User: The target is NADPH-dependent diflavin oxidoreductase 1 (ATR3) from Arabidopsis thaliana.

Target sequence: KPDCFLKMTRNEVLTKAESTKDVRHFEFQFVSSTIEYEVGDVVELLPSQNSSVVDAFIERCGLDPESFITVGPRETENSSFSEEMITQIPIKLKTFVELTMDVTSASPRRYFFEIMSFYATAEHEKERLQYFASPEGRDDLYNYNQKERRSILEVLEDFPSVQIPFDWLVQLVPPLKPRAFSISSSPLAHPAAVHLTVSIVSWITPYKRTRKGLCSSWLASLAPEQEVNIPVWFHKGSLPAPSQSLP

Starting nanobody, numbered sequentially: QVQLQESGGGLVQPGGSLRLSCAASGFTFEDYAMHWVRQAPGEGREWVSDISWSGGRTYYADSVKGRFTIARDNVKNTLYLLMDSLKSDDTAVYYCAKEGDYWDSPYGFDSWGQGTQVTVSS

In silico complex, binder last:
Amino acid sequence: KPDCFLKMTRNEVLTKAESTKDVRHFEFQFVSSTIEYEVGDVVELLPSQNSSVVDAFIERCGLDPESFITVGPRETENSSFSEEMITQIPIKLKTFVELTMDVTSASPRRYFFEIMSFYATAEHEKERLQYFASPEGRDDLYNYNQKERRSILEVLEDFPSVQIPFDWLVQLVPPLKPRAFSISSSPLAHPAAVHLTVSIVSWITPYKRTRKGLCSSWLASLAPEQEVNIPVWFHKGSLPAPSQSLP
Amino acid sequence: QVQLQESGGGLVQPGGSLRLSCAASGFTFEDYAMHWVRQAPGEGREWVSDISWSGGRTYYADSVKGRFTIARDNVKNTLYLLMDSLKSDDTAVYYCAKEGDYWDSPYGFDSWGQGTQVTVSS
């Protein structure tokens, strides 16, 4: 459950048009309730996934987006299943996928490929998935999956005979997580406001695919006049900044 | 809880060598690519090197190629950076970083160590 909601009030490009970098200044206002914070604190924002990608995932998996589901706890030691995926009441399948399953910006884990091999009906796909899941195939899987930053959907599309039951998908698809940003505003100077300075992340993979950071590119696509309420969480202190360099 | 603890930094003369270590716990170490990242005083963080799950593939920034070697021991859950022919430009805090499954940054790091200081001066 989020601490509160923010809505965007400003989206300003800080970098020059000829620059290869895109850095934005975002301003937000609290919606309804406010949270006390200090300069240097961190806010986590839950990003919105591209609806067309979510739809494509649901269709690829042979699922009905309008069906209602209930997800409960499971007693298994091998589950990567997030507690955020547990529902108390029935929820539409599409809504569950949109809010809880990262189908756009996360790569599947090695165990996912093992499970795919069990559900592959084409023999060449089963053999390749078994190879990827084996000790001998680990470096090839790393290059295929991690270096290319492949999503769950992209992997499923490369192995079209695979049909995984939804129960397995809930356990194996990485959960959609909030993303953390250092707050750049002071509540003394800007009461009831939160400012962020965000680099919009984009890169090219070895096979020349363009990848974009989910949360940063989503924020860049928002306009202040849109009435989008963003669920957020506040935390004390700062977080270490990741490297801006690419190999 | 993921924990990464760097060690092995210190003061060294130009041309000298150091070996950095990073003890990892709280996750299945062999399932994740690992990285070294450094931050010089007053500068942003700079990616240095990474290594694949098994250790079979290694990658280096141009500024350190031929001088640095990344390695991992999946039995001991430890990442290493062997640094040779050190220059004053190598002075920085060196961080061990865990690659995750999410693409929110260029490298997708989800955890960092506290860093170990390397100082190269005569």

Model: All structures and binding effects discussed here are predicted rather than measured.

User: What does S54H+D101P do to the binder?

Model: S54 in CDR2 hydrogen-bonds to target D139, while D101 in CDR3 pairs backbones with target S107 and forms a salt bridge with R109. Predicted affinity falls sharply, so the starting design remains the reference. No reliable pose emerges. Proline may disrupt the backbone pairing, but either substitution could be responsible.

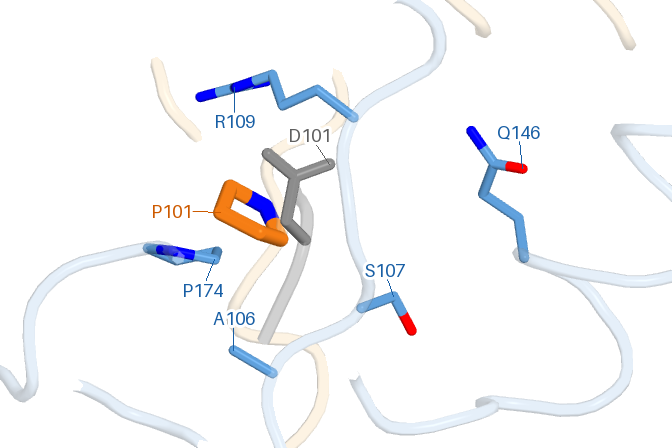
D101P near target S107 and R109, with the old side chain gray, the new one orange and target residues blue. Here and below, any dashes link polar atoms that lie close in one sampled model; only those that persist from model to model count as bonds in the text.

User: What about W53Y+G108D?

Model: W53 in CDR2 rests against target L141, Y142 and Q146; G108 in CDR3 has no lasting contact. The modelled interface improves greatly, making this the reference. Y53 lies against target R138 and Y142, and its backbone bonds to D139. Binder D50 gains a hydrogen bond to target Y142. The smaller ring may fit this helix better, though D108, despite lacking a steady partner, could contribute.

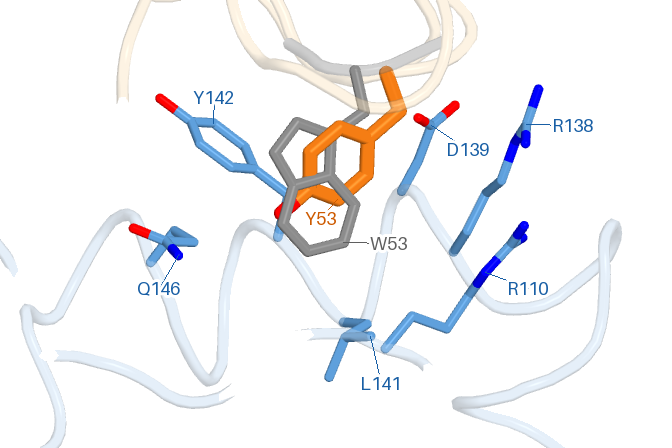
W53Y beside target R138, D139 and Y142.

User: How does K98R+S105T+D108L fare?

Model: Of these CDR3 residues, only S105 consistently touches the target, at V201. Predicted affinity falls, and the reference stands. T105 grazes target R179, L108 grazes target R149, and R98 finds no partner. Binder P106 also leaves target W203, so looser packing may be the cost.

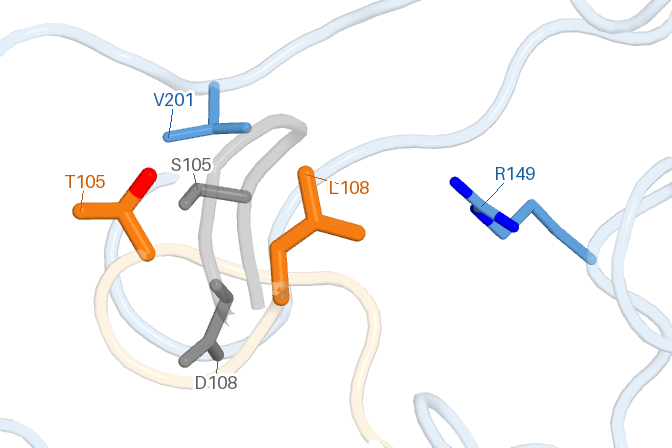
S105T+D108L near target R149 and V201, with the old binder overlaid on the new pose.

User: And W103N?

Model: W103 in CDR3 packs broadly, including against target R149 and W203, and hydrogen-bonds to target S105 and S107. Predicted affinity is essentially unchanged, so tryptophan stays. N103 keeps those bonds and adds others to the backbone of target S105 and R149. These polar contacts may offset the lost aromatic packing.

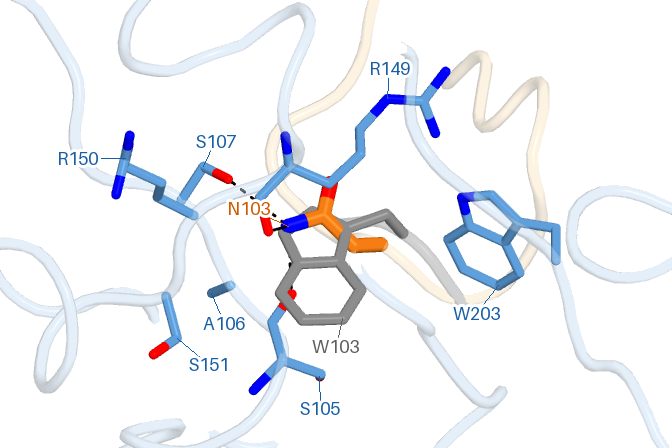
W103N among target S105, S107, R149 and W203.

User: What happens with A33S+K98R+S105T?

Model: A33 in CDR1 touches target Y142, K98 has no steady partner, and binder S105 meets target V201. The modelled interface deteriorates, and the variant is dropped. S33 still meets target Y142, R98 remains unengaged, and T105 only brushes target V201 and W203. Both variants containing K98R+S105T lose ground, which casts suspicion on that pair without separating its members.

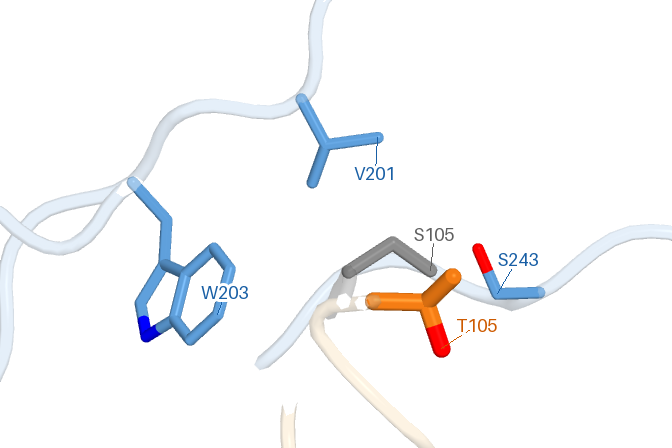
S105T near target V201 and W203.

User: What does P106R do?

Model: P106 in CDR3 sits against target W203. Predicted affinity rises, and this variant becomes the reference. R106 keeps that contact, reaches target P247, and makes backbone hydrogen bonds to target R149 and L246. With no salt bridge appearing at R106, the benefit may come from reach and backbone freedom more than charge.

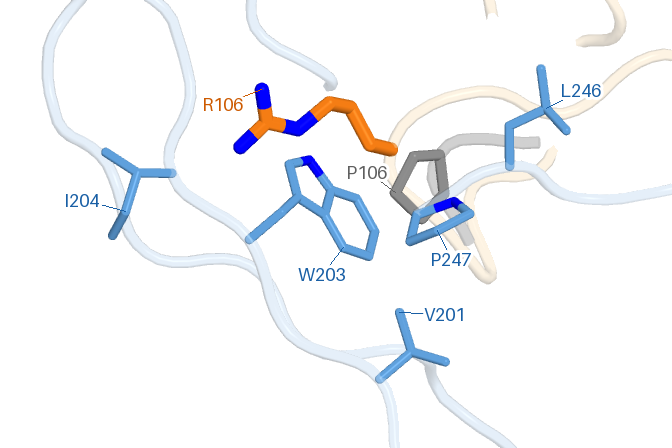
P106R beside target W203, L246 and P247.

User: How about D101N?

Model: D101 pairs backbones with target S107, salt-bridges to R109 and hydrogen-bonds to Q146. Predicted affinity holds level, leaving the reference in place. N101 loses the salt bridge and the Q146 bond, but keeps the pairing, still touches target R109 and adds a bond to target S107's backbone. A negative charge seems dispensable here.

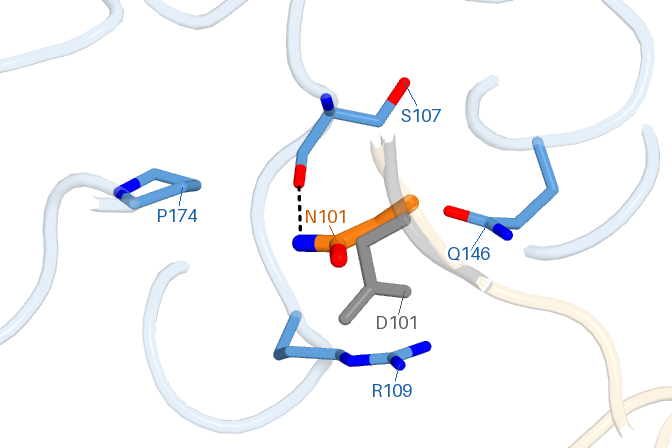
D101N near target S107, R109 and Q146.

User: And D50E+S105T+R106P?

Model: D50 in CDR2 bonds to target Y142 and K147, binder S105 now touches target S245, and R106 contacts target R149, W203, L246 and P247. The modelled interface is about as good as before, so nothing is carried forward. E50 preserves both bonds, T105 meets target V201 and Q244, and P106 retains only target R149 and W203. Gains and losses may cancel.

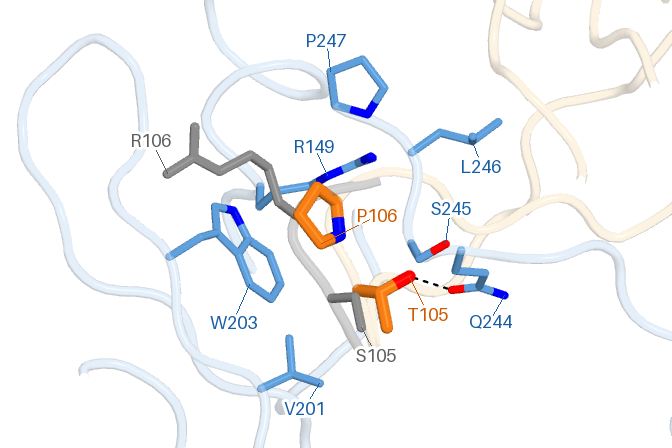
S105T+R106P among target V201, W203, Q244 and P247.

User: What comes of D104E?

Model: D104 in CDR3 forms a salt bridge with target R179. Predicted affinity hardly moves, and aspartate stays. The longer E104 keeps the bridge and reaches the backbone of target L214, C215 and S216. However, binder D101 loses its backbone pairing with target S107 and its hold on R109, perhaps offsetting the new bonds.

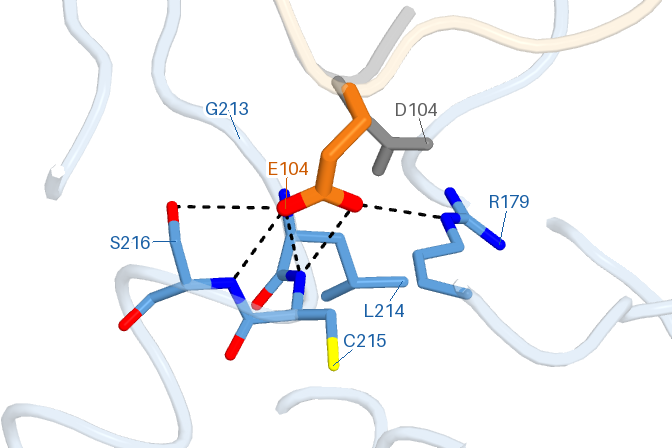
D104E beside target R179, L214, C215 and S216.

User: What about D101N+S105T?

Model: In the reference, D101 engages target S107, R109 and Q146, while binder S105 touches target S245. The modelled interface improves, and both substitutions enter the reference. N101 again adds a bond to target S107, T105 settles against target V201, and binder E99 and G100 bond to target Q146. Since D101N alone is neutral, threonine appears to tip the balance, perhaps through its extra methyl group meeting valine. Earlier variants containing S105T bring no gain, so its value seems to depend on its neighbours.

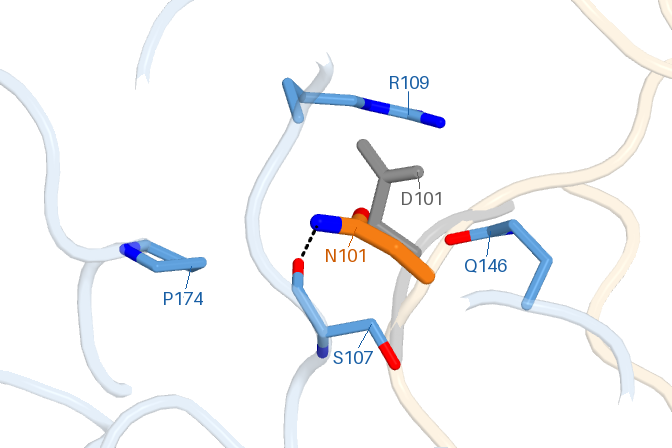
D101N with target S107, R109 and Q146.

User: How does N101Y fare?

Model: N101 hydrogen-bonds to target S107 and lies against S107 and R109. Predicted affinity falls steeply, so asparagine is kept. Y101 retains the backbone pairing and also touches target P108 and Q146, but loses the extra S107 bond, while binder Y32 leaves target R109. The bulky ring probably disturbs its surroundings despite touching more of the target.

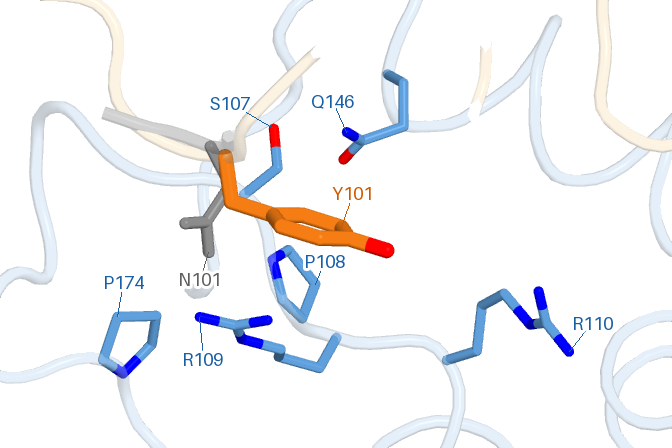
N101Y among target S107, P108, R109 and Q146.

User: What does K98R+T105E+R106P do?

Model: K98 sits near the like charge of target R109, T105 touches target V201, and R106 contacts target R149 and W203. The modelled interface deteriorates slightly, and the reference holds. R98 has no steady contact, P106 keeps both partners, and E105 only skims target V201 and W203. Weaker packing may be partly balanced by reduced repulsion, though the effects cannot be separated.

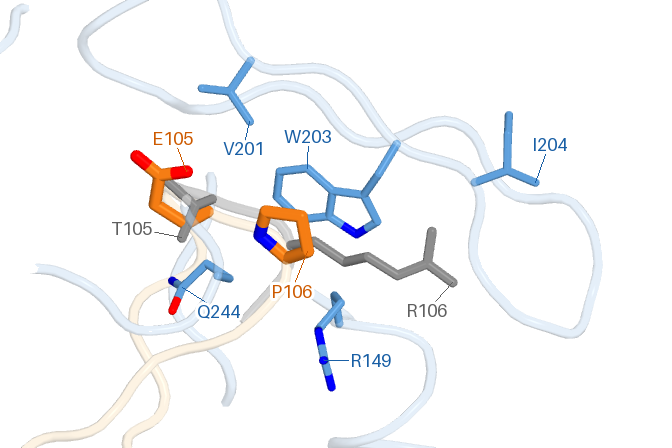
T105E+R106P near target R149, V201 and W203.

User: And T105S+R106P?

Model: This restores the starting residues where T105 meets target V201 and R106 meets target R149 and W203. Predicted affinity falls, so neither reversion is kept. P106 preserves those contacts, but binder S105 makes only glancing contact with target V201 and W203. That fits a role for threonine's methyl group, although proline's rigidity may also matter.

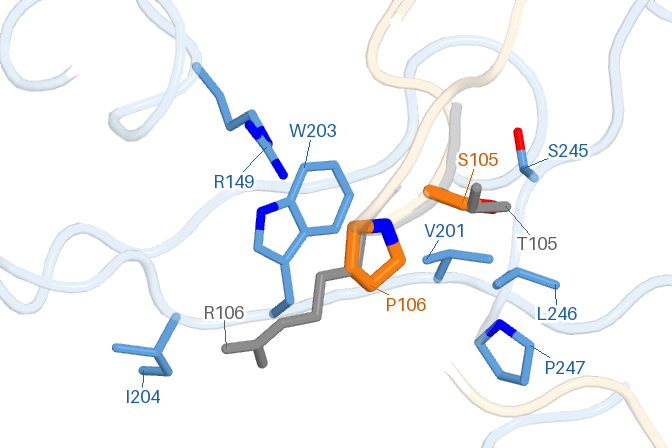
T105S+R106P beside target R149, V201 and W203.

User: What happens with E99W?

Model: E99 in CDR3 hydrogen-bonds to target Q146. The modelled interface deteriorates severely, and the reference is retained. The binder adopts a different pose, with W99 scarcely reaching target Q146. The original arrangement probably cannot accommodate so large a ring at this polar site.

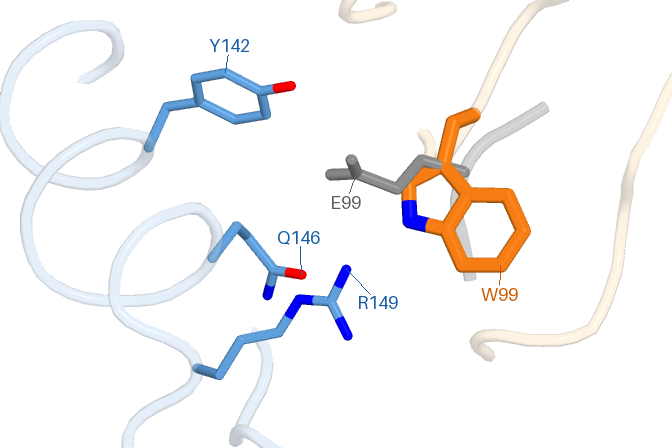
E99W near target Y142, Q146 and R149.

User: Which design is best overall?

Model: The variant carrying W53Y+D101N+S105T+P106R+G108D, whose predicted affinity is far above the starting design's and whose interface is modelled with confidence.

Its sequence: QVQLQESGGGLVQPGGSLRLSCAASGFTFEDYAMHWVRQAPGEGREWVSDISYSGGRTYYADSVKGRFTIARDNVKNTLYLLMDSLKSDDTAVYYCAKEGNYWDTRYDFDSWGQGTQVTVSS

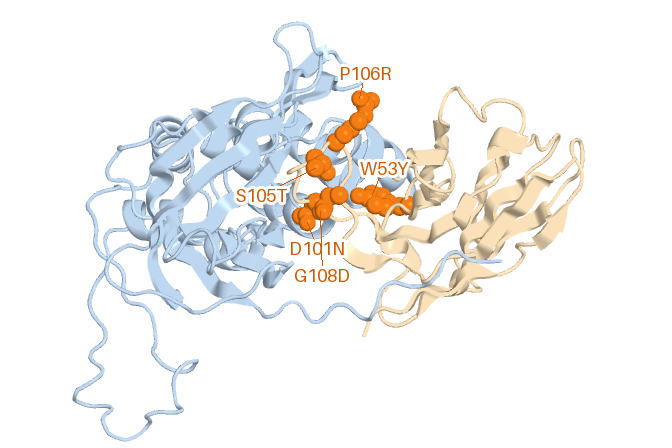
The final complex, with the target pale blue, the binder pale orange and side chains that differ from the start as orange spheres.

User: What does this target want from a binder?

Model: The predictions favor two contact regions. Around CDR2, binder Y53 and Y59 lay aromatic rings against target Y142, an acid at 50 pairs with target K147, and S52 and the S54 backbone bond to target D139. Tyrosine at 53 is favored together with D108, their contributions unresolved.

In CDR3, they favor a compact polar residue at 101 pairing with target S107, Y102 against target P174 and P175, and an acid of either length at 104 facing target R179. Position 103 accepts tryptophan's packing or asparagine's hydrogen bonds. Threonine at 105 suits target V201 when accompanied by binder N101 and R106, with that arginine lying against target W203.

The models argue against bulky aromatics at 99 or 101, against S54H+D101P, and against the variants combining K98R with S105T. Extra contacts alone are a poor guide, since gains at one position can come with losses nearby.